Interviewer: The target is flagellar protein FlhE from Alcaligenaceae, and the chain used here may be only one domain of it. Its sequence: MAAHAGDTAWTQEKISAAINHAGRPVMVRYAPIASRPGGDPKPGTAITAVYATREFHGGVLVHSKLCWNGTQRCVPIVAAGVRSKDFNGLDPSRPFYLVHTVQGRGPLAQPLFIKGSVTVWYR
The starting design, a 67-residue minibinder: QINLSKRVREDIEEFIERYRNGEDDDDDPESVIRDFAAFMEFFYRMGMISKEQAIELFEEFLRMLAQ

Structure prediction before any mutation:
Amino acid sequence: MAAHAGDTAWTQEKISAAINHAGRPVMVRYAPIASRPGGDPKPGTAITAVYATREFHGGVLVHSKLCWNGTQRCVPIVAAGVRSKDFNGLDPSRPFYLVHTVQGRGPLAQPLFIKGSVTVWYR
Amino acid sequence: QINLSKRVREDIEEFIERYRNGEDDDDDPESVIRDFAAFMEFFYRMGMISKEQAIELFEEFLRMLAQ
């Protein structure tokens, strides 16, 4: 059975700015867009699940986290993505952030780009 | 002229907007050219554009910078 029967969702996909330094966090903002499906959550609605993915090429190790409405309430992304209920009950209209930090220090040999996707289910 | 998906076109526009707004650490032309070349390689490796499209986009980007 679909865990999301009766729920609405918004999705946003974005690619990070160029990442040129290891050890510096890079943040990408994902927010609902009112003109898109599910992009205008009404007052009183609440998150029921959040899915996020990240994808990149190269031999670097990237630490990523998914944060709600700032960078203080976060869950880690291990490997390609995360499915989380840790934000349940929170406001689905607030932005999410993917925060990426390349393991290490100093300049990267090549600029890195990370493609992210955030899907927020709410009721 | 270049036949791109709407998503790729939007991603490129966002890159250019970040450059124009000074949101990157190094905004000198050589740094931004290096970043754009890496961005085209990223699209190519992701299967989002062909090699021919990557070359055409890079040439168009260089023309934009020359204005």
């Amino acid at each position: 059975m679909a865990a999301h029967a009766g729920d609405t969702a918004w999705t946003q996909e974005k690619i990070s700015a160029a990442i040129n330094h290891a050890g510096r966090p890079v943040m990408v903002r994902y927010a609902p867009i009112a003109s898109r499906p599910g992009g205008d959550p009404k007052p009183g609605t609440a998150i029921t699940a959040v899915y996020a993915t990240r994808e990149f090429h190269g031999g670097v190790l990237v630490h990523s986290k998914l944060c709600w409405n700032g960078t203080q309430r976060c869950v880690p992304i291990v490997a390609a993505g995360v499915r989380s209920k840790d934000f349940n009950g929170l406001d689905p209209s607030r932005p999410f952030y993917l925060v990426h930090t390349v393991q290490g220090r100093g300049p990267l040999a090549q600029p890195l780009f990370i493609k992210g996707s955030v899907t927020v289910w709410y009721r | 002229q270049i036949n791109l998906s709407k998503r790729v076109r939007e991603d490129i526009e966002e890159f250019i907007e970040r450059y124009r707004n000074g949101e990157d650490d190094d905004d000198d032309p050589e740094s931004v050219i290096r970043d754009f070349a890496a961005f085209m390689e990223f699209f190519y490796r992701m299967g989002m554009i062909s090699k021919e499209q990557a070359i055409e986009l890079f040439e168009e980007f260089l023309r934009m910078l020359a204005q």
How does that design sit on the target?

Designer: Two helices do most of the work. On helix 1, the binder's Arg7 pairs with the target's Glu13, Asp11 lies against Ile15, Phe15 against Phe113 and Arg18 against Ala17. On helix 2, Phe39 and Phe42 both cover the target's Ile15 and Phe113, Phe43 adds to the cover on Ile15, and Met46 rests on Glu55, His57 and Lys115. Closer to the loop between the helices, Arg34 and Asp35 hydrogen-bond to the target's Asn20, and Asp25 pairs with Arg24. So there is a greasy center with charged and polar contacts around it. All of this is computed: the structures are models, the verdicts on binding are read from those models, and nothing has been measured.

Interviewer: What happens to binding if we go with R34L + F42L?

Designer: Both are on helix 2. In the parent, Arg34 hydrogen-bonds to the target's Asn20 and lies on Pro111, while Phe42 covers Ile15 and Phe113. Binding is predicted to get much weaker, so the parent stays. The model finds no dependable placement for this variant, so there are no new contacts to read. A likely reason is that leucine can't hydrogen-bond at 34 and fills less space than phenylalanine at 42, though the pair can't be separated.

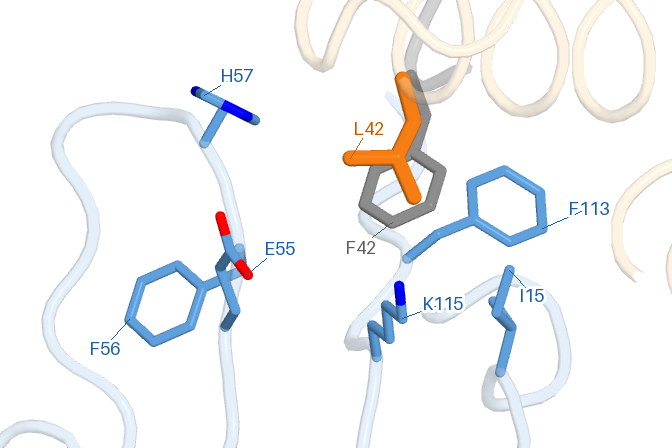
F42L on the binder, laid onto the earlier design's pose, with the old side chain gray, the new one orange and the target's Ile15, Phe56, His57 and Phe113 among the residues in blue. In every panel, a dashed line is a polar contact in that particular model; the discussion ignores those that don't recur across predictions.

Interviewer: Is the D24Y + A38L variant an improvement over the parent?

Designer: Asp24, in the loop, only grazes the target's Ala17. Ala38, on helix 2, sits directly against Pro111. The prediction says no, it's a large step backward, and the parent is kept. Again the variant has no trustworthy pose. Leucine is bulkier than alanine and may crowd Pro111, but the tyrosine could equally be at fault.

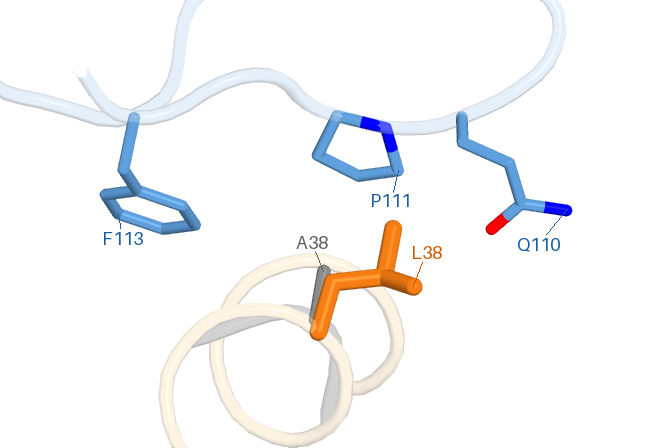
A38L on the binder, laid onto the earlier design's pose, near the target's Gln110, Pro111 and Phe113.

Interviewer: Briefly: R7E + F39A and binding?

Designer: Arg7 on helix 1 forms a salt bridge with the target's Glu13, and Phe39 on helix 2 covers Ile15 and Phe113. The pair is predicted to impair binding badly, and the parent doesn't change. The modelled complex is too uncertain to show what replaces those contacts. Both substitutions look costly on paper: Glu7 would put a negative charge opposite the target's negative Glu13, and alanine leaves little to cover the greasy patch.

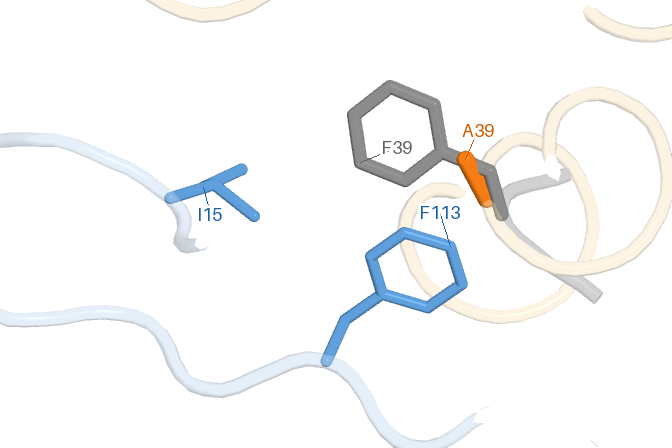
F39A on the binder, with the target's Ile15 and Phe113.

Interviewer: What happens to binding if we go with R18Y + R45Q?

Designer: Arg18 on helix 1 lies along the target's Ala17, and Arg45 on helix 2 lies along His57. Binding is expected to become much weaker, so neither substitution is carried forward. No reliable arrangement emerges for the variant. Both changes remove a positive charge, which may matter, but nothing here shows which one does the damage.

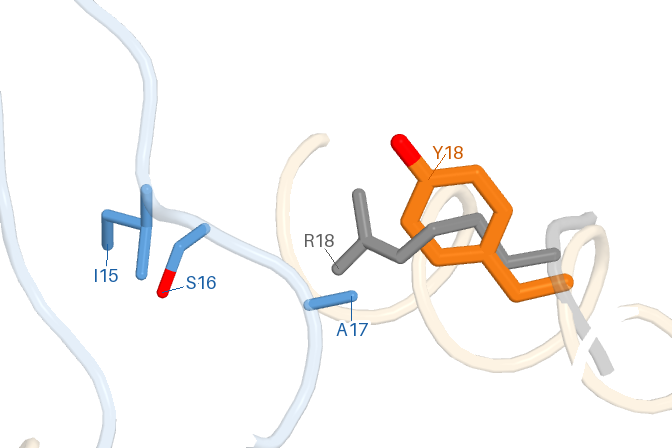
R18Y on the binder, beside the target's Ile15, Ser16 and Ala17.

Interviewer: Is the M46K variant an improvement over the parent?

Designer: Met46 is on helix 2, resting on the target's Glu55, His57 and Lys115. By prediction it's a big step backward, and the parent stands. This is a single substitution, so the loss belongs to position 46. The model can't place the variant with confidence, but a plausible cause is charge: the new lysine would bring a positive group near the target's own Lys115, in place of an uncharged, flexible side chain.

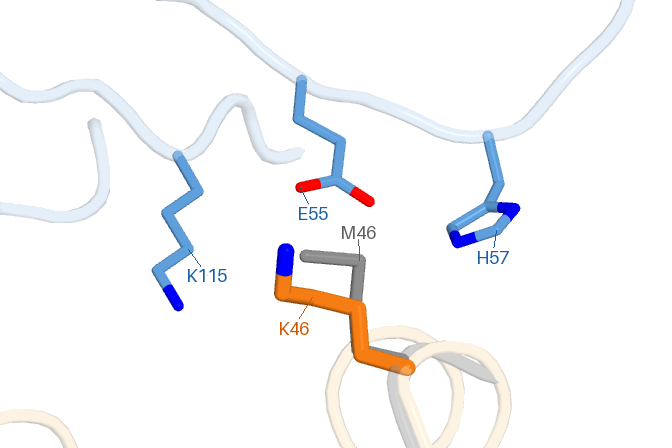
M46K on the binder, laid onto the earlier design's pose, with the target's Glu55, His57 and Lys115.

Interviewer: Briefly: P29L + F39L and binding?

Designer: Pro29, near the start of helix 2, has no steady contact with the target. Phe39 covers Ile15 and Phe113. The pair is predicted to improve binding, and both substitutions go into the new parent. Leu39 still covers the same two target residues. Elsewhere, Asp11 gains a salt bridge with the target's Lys115 and Arg18 a hydrogen bond to the backbone of Ile15, while Arg7, Phe43 and Met46 each give up a contact. Leucine may simply fit the patch with less bulk, but Leu29 could be contributing through the helix itself.

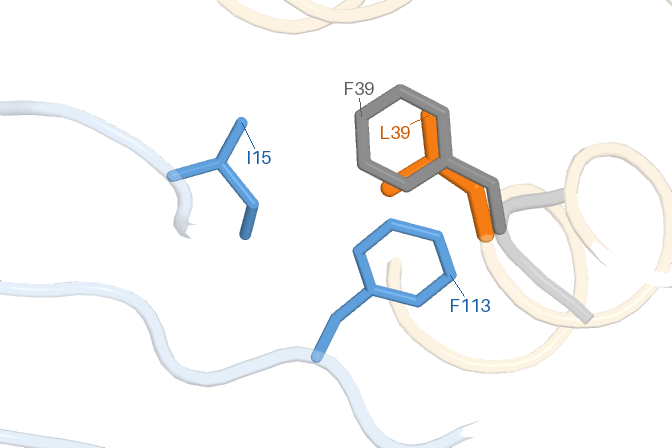
F39L on the binder, with the target's Ile15 and Phe113.

Interviewer: What happens to binding if we go with R7H + F15L?

Designer: Both are on helix 1. Arg7 holds its salt bridge with the target's Glu13, and Phe15 lies against Phe113. Binding is predicted to be far weaker, and the parent stays. There's no firm pose to inspect. Histidine is a less dependable positive partner for Glu13, and leucine offers Phe113 no aromatic ring, so either change could contribute.

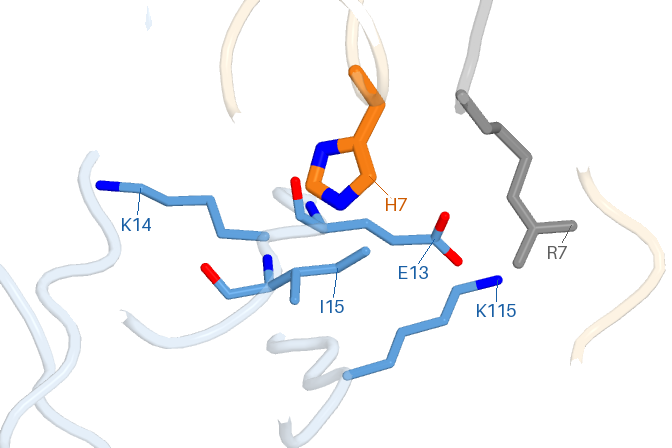
R7H on the binder, around the target's Glu13, Lys14, Ile15 and Lys115.

Interviewer: Is the E10T + R45E variant an improvement over the parent?

Designer: Glu10 on helix 1 forms a salt bridge with the target's Arg36, and Arg45 on helix 2 covers His57. The models call it a step backward, and a large one, so the parent is unchanged. Glu45 still touches His57, but Thr10 has no steady contact at all. Phe42 also loses its contact with the target's Lys115, while Glu14 gains one with Lys14. The missing salt bridge is the clearest candidate, since threonine carries no charge, though the reversal at 45 isn't cleared.

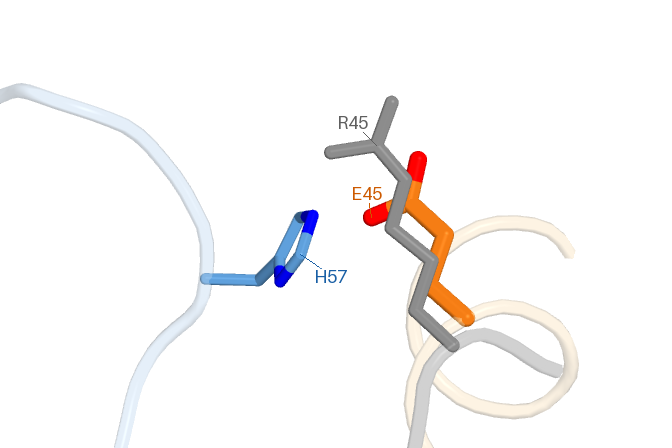
R45E on the binder, with the target's His57.

Interviewer: Briefly: D35N and binding?

Designer: Asp35 is on helix 2, where it now lies against the target's Ala18 and Pro111. The substitution is predicted to improve binding, and Asn35 joins the parent. The new side chain stays on Ala18 and hydrogen-bonds to the target's Asn20. The change is isolated, so the credit is its own. Asparagine is about the same size as aspartate but neutral, which probably suits this polar, uncharged spot better.

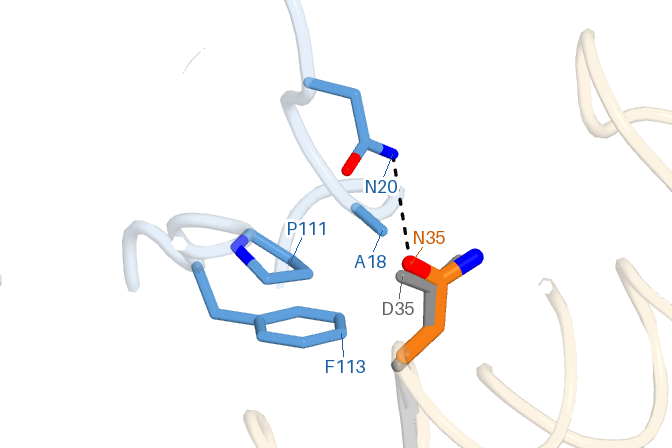
D35N on the binder, with the target's Ala18, Asn20, Pro111 and Phe113.

Interviewer: What happens to binding if we go with R45K?

Designer: Arg45 lies over the target's His57. Nothing much happens, according to the prediction: binding is roughly unchanged, and the parent keeps its arginine. Lys45 covers His57 as well. Both side chains are long and positively charged, which likely explains why the swap is tolerated.

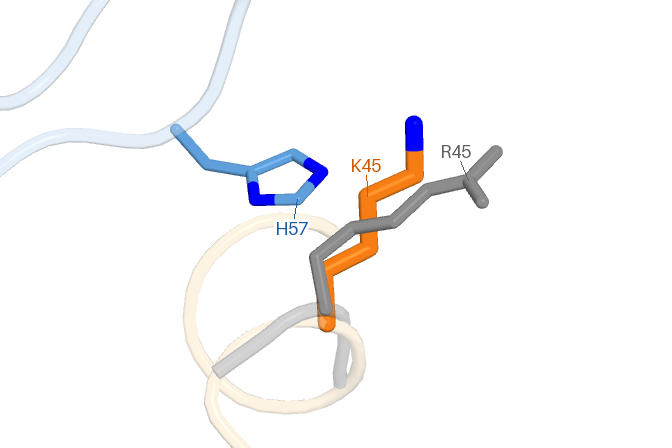
R45K on the binder, with the target's His57.

Interviewer: Is the D26Y + A38G variant an improvement over the parent?

Designer: Asp26, in the loop, has no steady contact with the target. Ala38, on helix 2, touches Pro111 and Phe113. Yes, it's a predicted improvement, and both substitutions are carried forward. Tyr26 now lies on the target's Ala18 and hydrogen-bonds to its backbone, while Gly38 only skims Pro111 and Phe113. Nearby, Asp25 gains a hydrogen bond to Asn20, although Asp11 loses its salt bridge with Lys115. The new tyrosine contacts are a likely source of the gain, but the pair was only judged together.

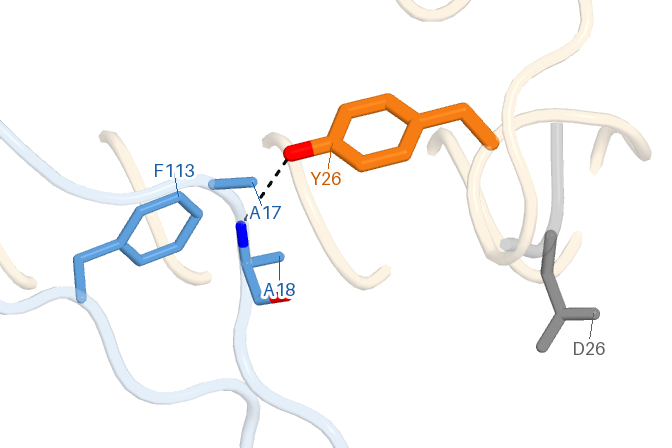
D26Y on the binder, with the target's Ala17, Ala18 and Phe113.

Interviewer: Briefly: D11K + R45Y and binding?

Designer: Asp11 on helix 1 lies against the target's Ile15. Arg45 covers His57 and also hydrogen-bonds to it through its own backbone. The prediction is a severe impairment, and the parent stays. Lys11 does reach the backbone of Ile15 and Ser16, and Tyr45 still covers His57, but the backbone bond at 45 is gone. So are Arg18's contact with Ala17, Asp25's bond to Asn20 and Tyr26's packing on Ala18. Those wider losses may explain the result better than anything at the two changed positions.

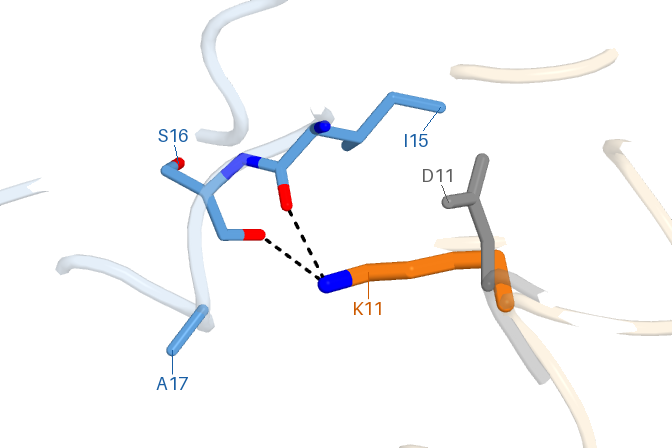
D11K on the binder, with the target's Ile15, Ser16 and Ala17.

Interviewer: What happens to binding if we go with R34Y + R45K?

Designer: In this parent, Arg34 hydrogen-bonds to the backbone of the target's Ala109 and lies on Pro111. Arg45 has the same His57 contacts as before. Binding is predicted to get weaker, and the parent holds. Tyr34 keeps both of Arg34's contacts, so the local picture doesn't explain the drop. Lys45 loses the backbone bond to His57, and Phe42 loses touch with Lys115. R45K alone was neutral in an earlier parent, which points some suspicion at Tyr34 without proving it.

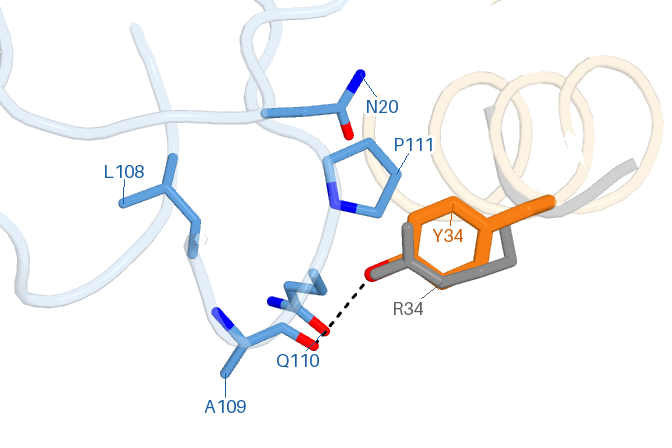
R34Y on the binder, with the target's Asn20, Leu108, Ala109, Gln110 and Pro111.

Interviewer: Is the N35S + L39F variant an improvement over the parent?

Designer: Asn35 lies on the target's Ala18 and hydrogen-bonds to Asn20, and Leu39 covers Phe113. No, the models put it far behind, and the parent is retained. The variant's pose can't be trusted. Serine is shorter than asparagine and may not reach Asn20. Phenylalanine is what the starting design had at 39, so it isn't impossible there, but its share of the loss is unknown.

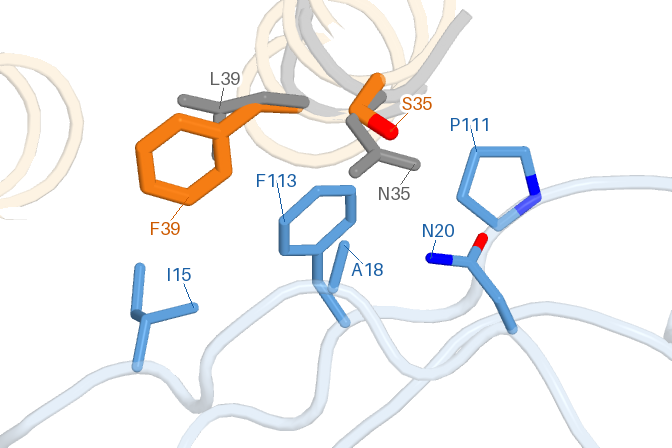
N35S and L39F on the binder, with the target's Ile15, Ala18, Asn20, Pro111 and Phe113.

Interviewer: Briefly: D11E + R18H and binding?

Designer: Both are on helix 1, with Asp11 against the target's Ile15 and Arg18 against Ala17. The pair is predicted to impair binding, and the parent remains. Yet Glu11 still covers Ile15 and hydrogen-bonds to its backbone, His18 stays on Ala17, and Phe42 and Met48 even pick up contacts. The contacts don't account for this loss.

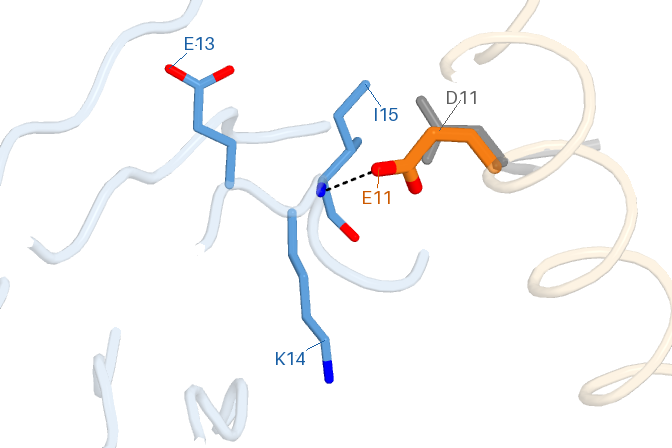
D11E on the binder, with the target's Glu13, Lys14 and Ile15.

Interviewer: What happens to binding if we go with Q1S + F43M?

Designer: Gln1, at the very start of the chain, has no steady contact with the target, and Phe43 on helix 2 just brushes Ile15. Binding is predicted to improve, and both substitutions enter the parent. Met43 now lies properly on Ile15, perhaps because its side chain is more flexible than a phenylalanine ring. Glu10 also has its salt bridge with Arg36, and Asp11 hydrogen-bonds to the backbone of Ile15. On the debit side, Lys6 sits near the like-charged Arg36, and Arg34 loses its bond to Ala109. Ser1 touches nothing steadily, but its effect isn't isolated.

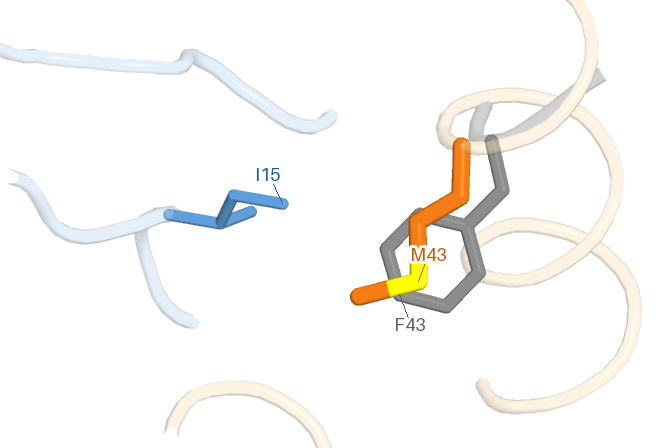
F43M on the binder, with the target's Ile15.

Interviewer: Is the D11Y + L39Q variant an improvement over the parent?

Designer: Asp11 covers the target's Ile15 and hydrogen-bonds to its backbone, while Leu39 covers Ile15 and Phe113. It's a predicted step backward by a wide margin, so the parent stays. No settled pose shows what the new side chains do. Glutamine is polar and would sit poorly on that greasy patch, but the tyrosine may also cost something.

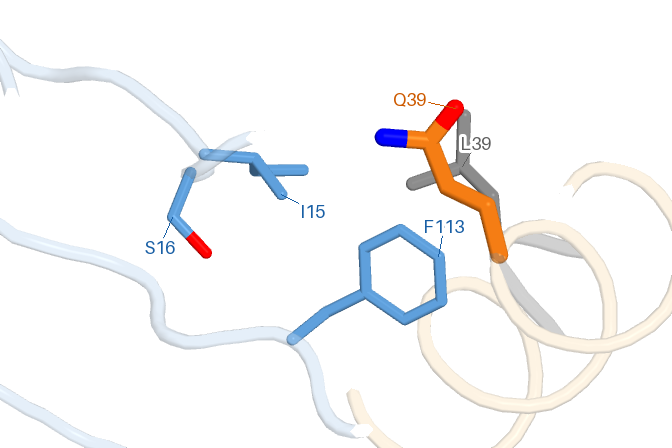
L39Q on the binder, with the target's Ile15, Ser16 and Phe113.

Interviewer: Briefly: L39D and binding?

Designer: The same Leu39, on the target's Ile15 and Phe113, changed by itself. It's predicted to impair binding severely, and the parent is unchanged. The variant can't be placed reliably, but here the loss clearly belongs to position 39. The probable reason is that a negative charge is a poor match for two greasy residues.

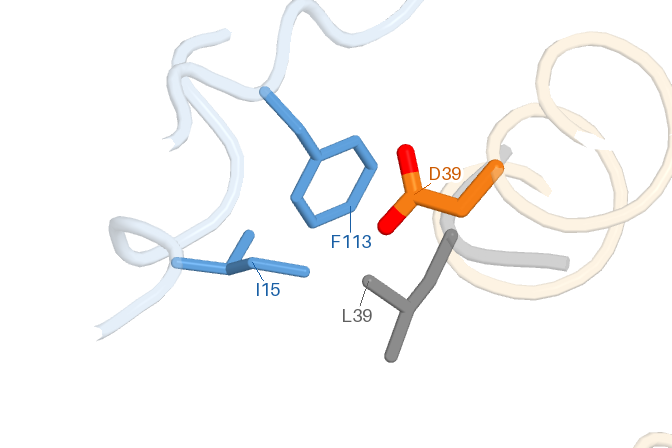
L39D on the binder, laid onto the earlier design's pose, with the target's Ile15 and Phe113.

Interviewer: What happens to binding if we go with E14D + N35T?

Designer: Glu14 on helix 1 forms a salt bridge with the target's Lys14, and Asn35 on helix 2 has its contacts with Ala18 and Asn20. Binding is predicted to become much weaker, and neither substitution is kept. Asp14 has no steady contact, probably because it is one carbon shorter. Thr35 shifts to Pro111 and loses both Ala18 and Asn20, and Asp25 and Tyr26 lose hydrogen bonds nearby. Both positions may contribute.

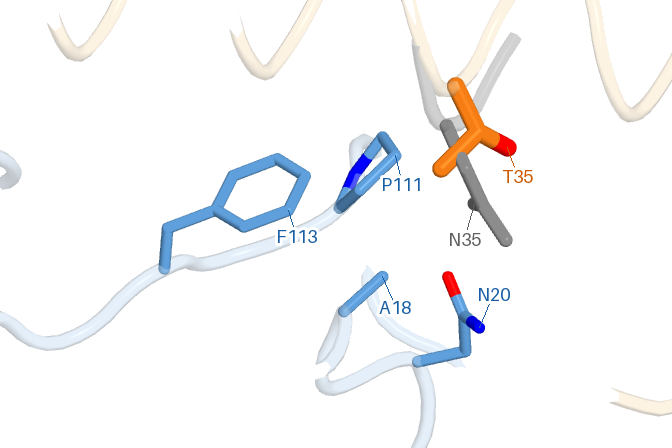
N35T on the binder, with the target's Ala18, Asn20, Pro111 and Phe113.

Interviewer: Which design is the overall best, then?

Designer: The parent from the Q1S + F43M round. It carries Q1S + D26Y + P29L + D35N + A38G + F39L + F43M, and it is predicted to bind far better than the starting design. Its sequence: SINLSKRVREDIEEFIERYRNGEDDYDDLESVIRNFAGLMEFMYRMGMISKEQAIELFEEFLRMLAQ

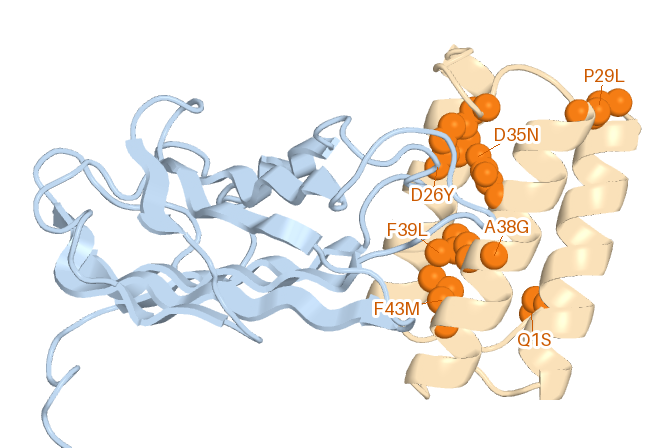
The whole final complex, with the target in pale blue, the binder in pale orange and the side chains that differ from the start as orange spheres.

Interviewer: What does this target want from a binder?

Designer: The predictions favor a greasy center on helix 2. Leu39, Phe42 and Met43 cover the target's Ile15, with Leu39 and Phe42 also on Phe113, and Met46 covers His57 and Lys115. Keep charge out of it: Asp39 and Lys46 each fail alone. Alanine and glutamine at 39, and leucine at 42, appear only in losing pairs, so the case against them is softer.

Around that center, match the target's charges. Arg7 faces Glu13, Glu10 faces Arg36 and Glu14 faces Lys14. Asp11 belongs by Ile15; lysine, glutamate and tyrosine there all sit in losing pairs. Position 45 wants a long positive side chain over His57, and lysine does about as well as arginine. Arginine also looks safest at 18 and 34, though no replacement there was judged alone.

Near the loop, Asn35 is the best supported choice, because it beats aspartate by itself, while serine and threonine come only in losing pairs. Tyr26 adds useful contacts with Ala18, and position 38 seems to want something small beside Pro111. These are preferences of a model, and whether the final design really binds is unknown.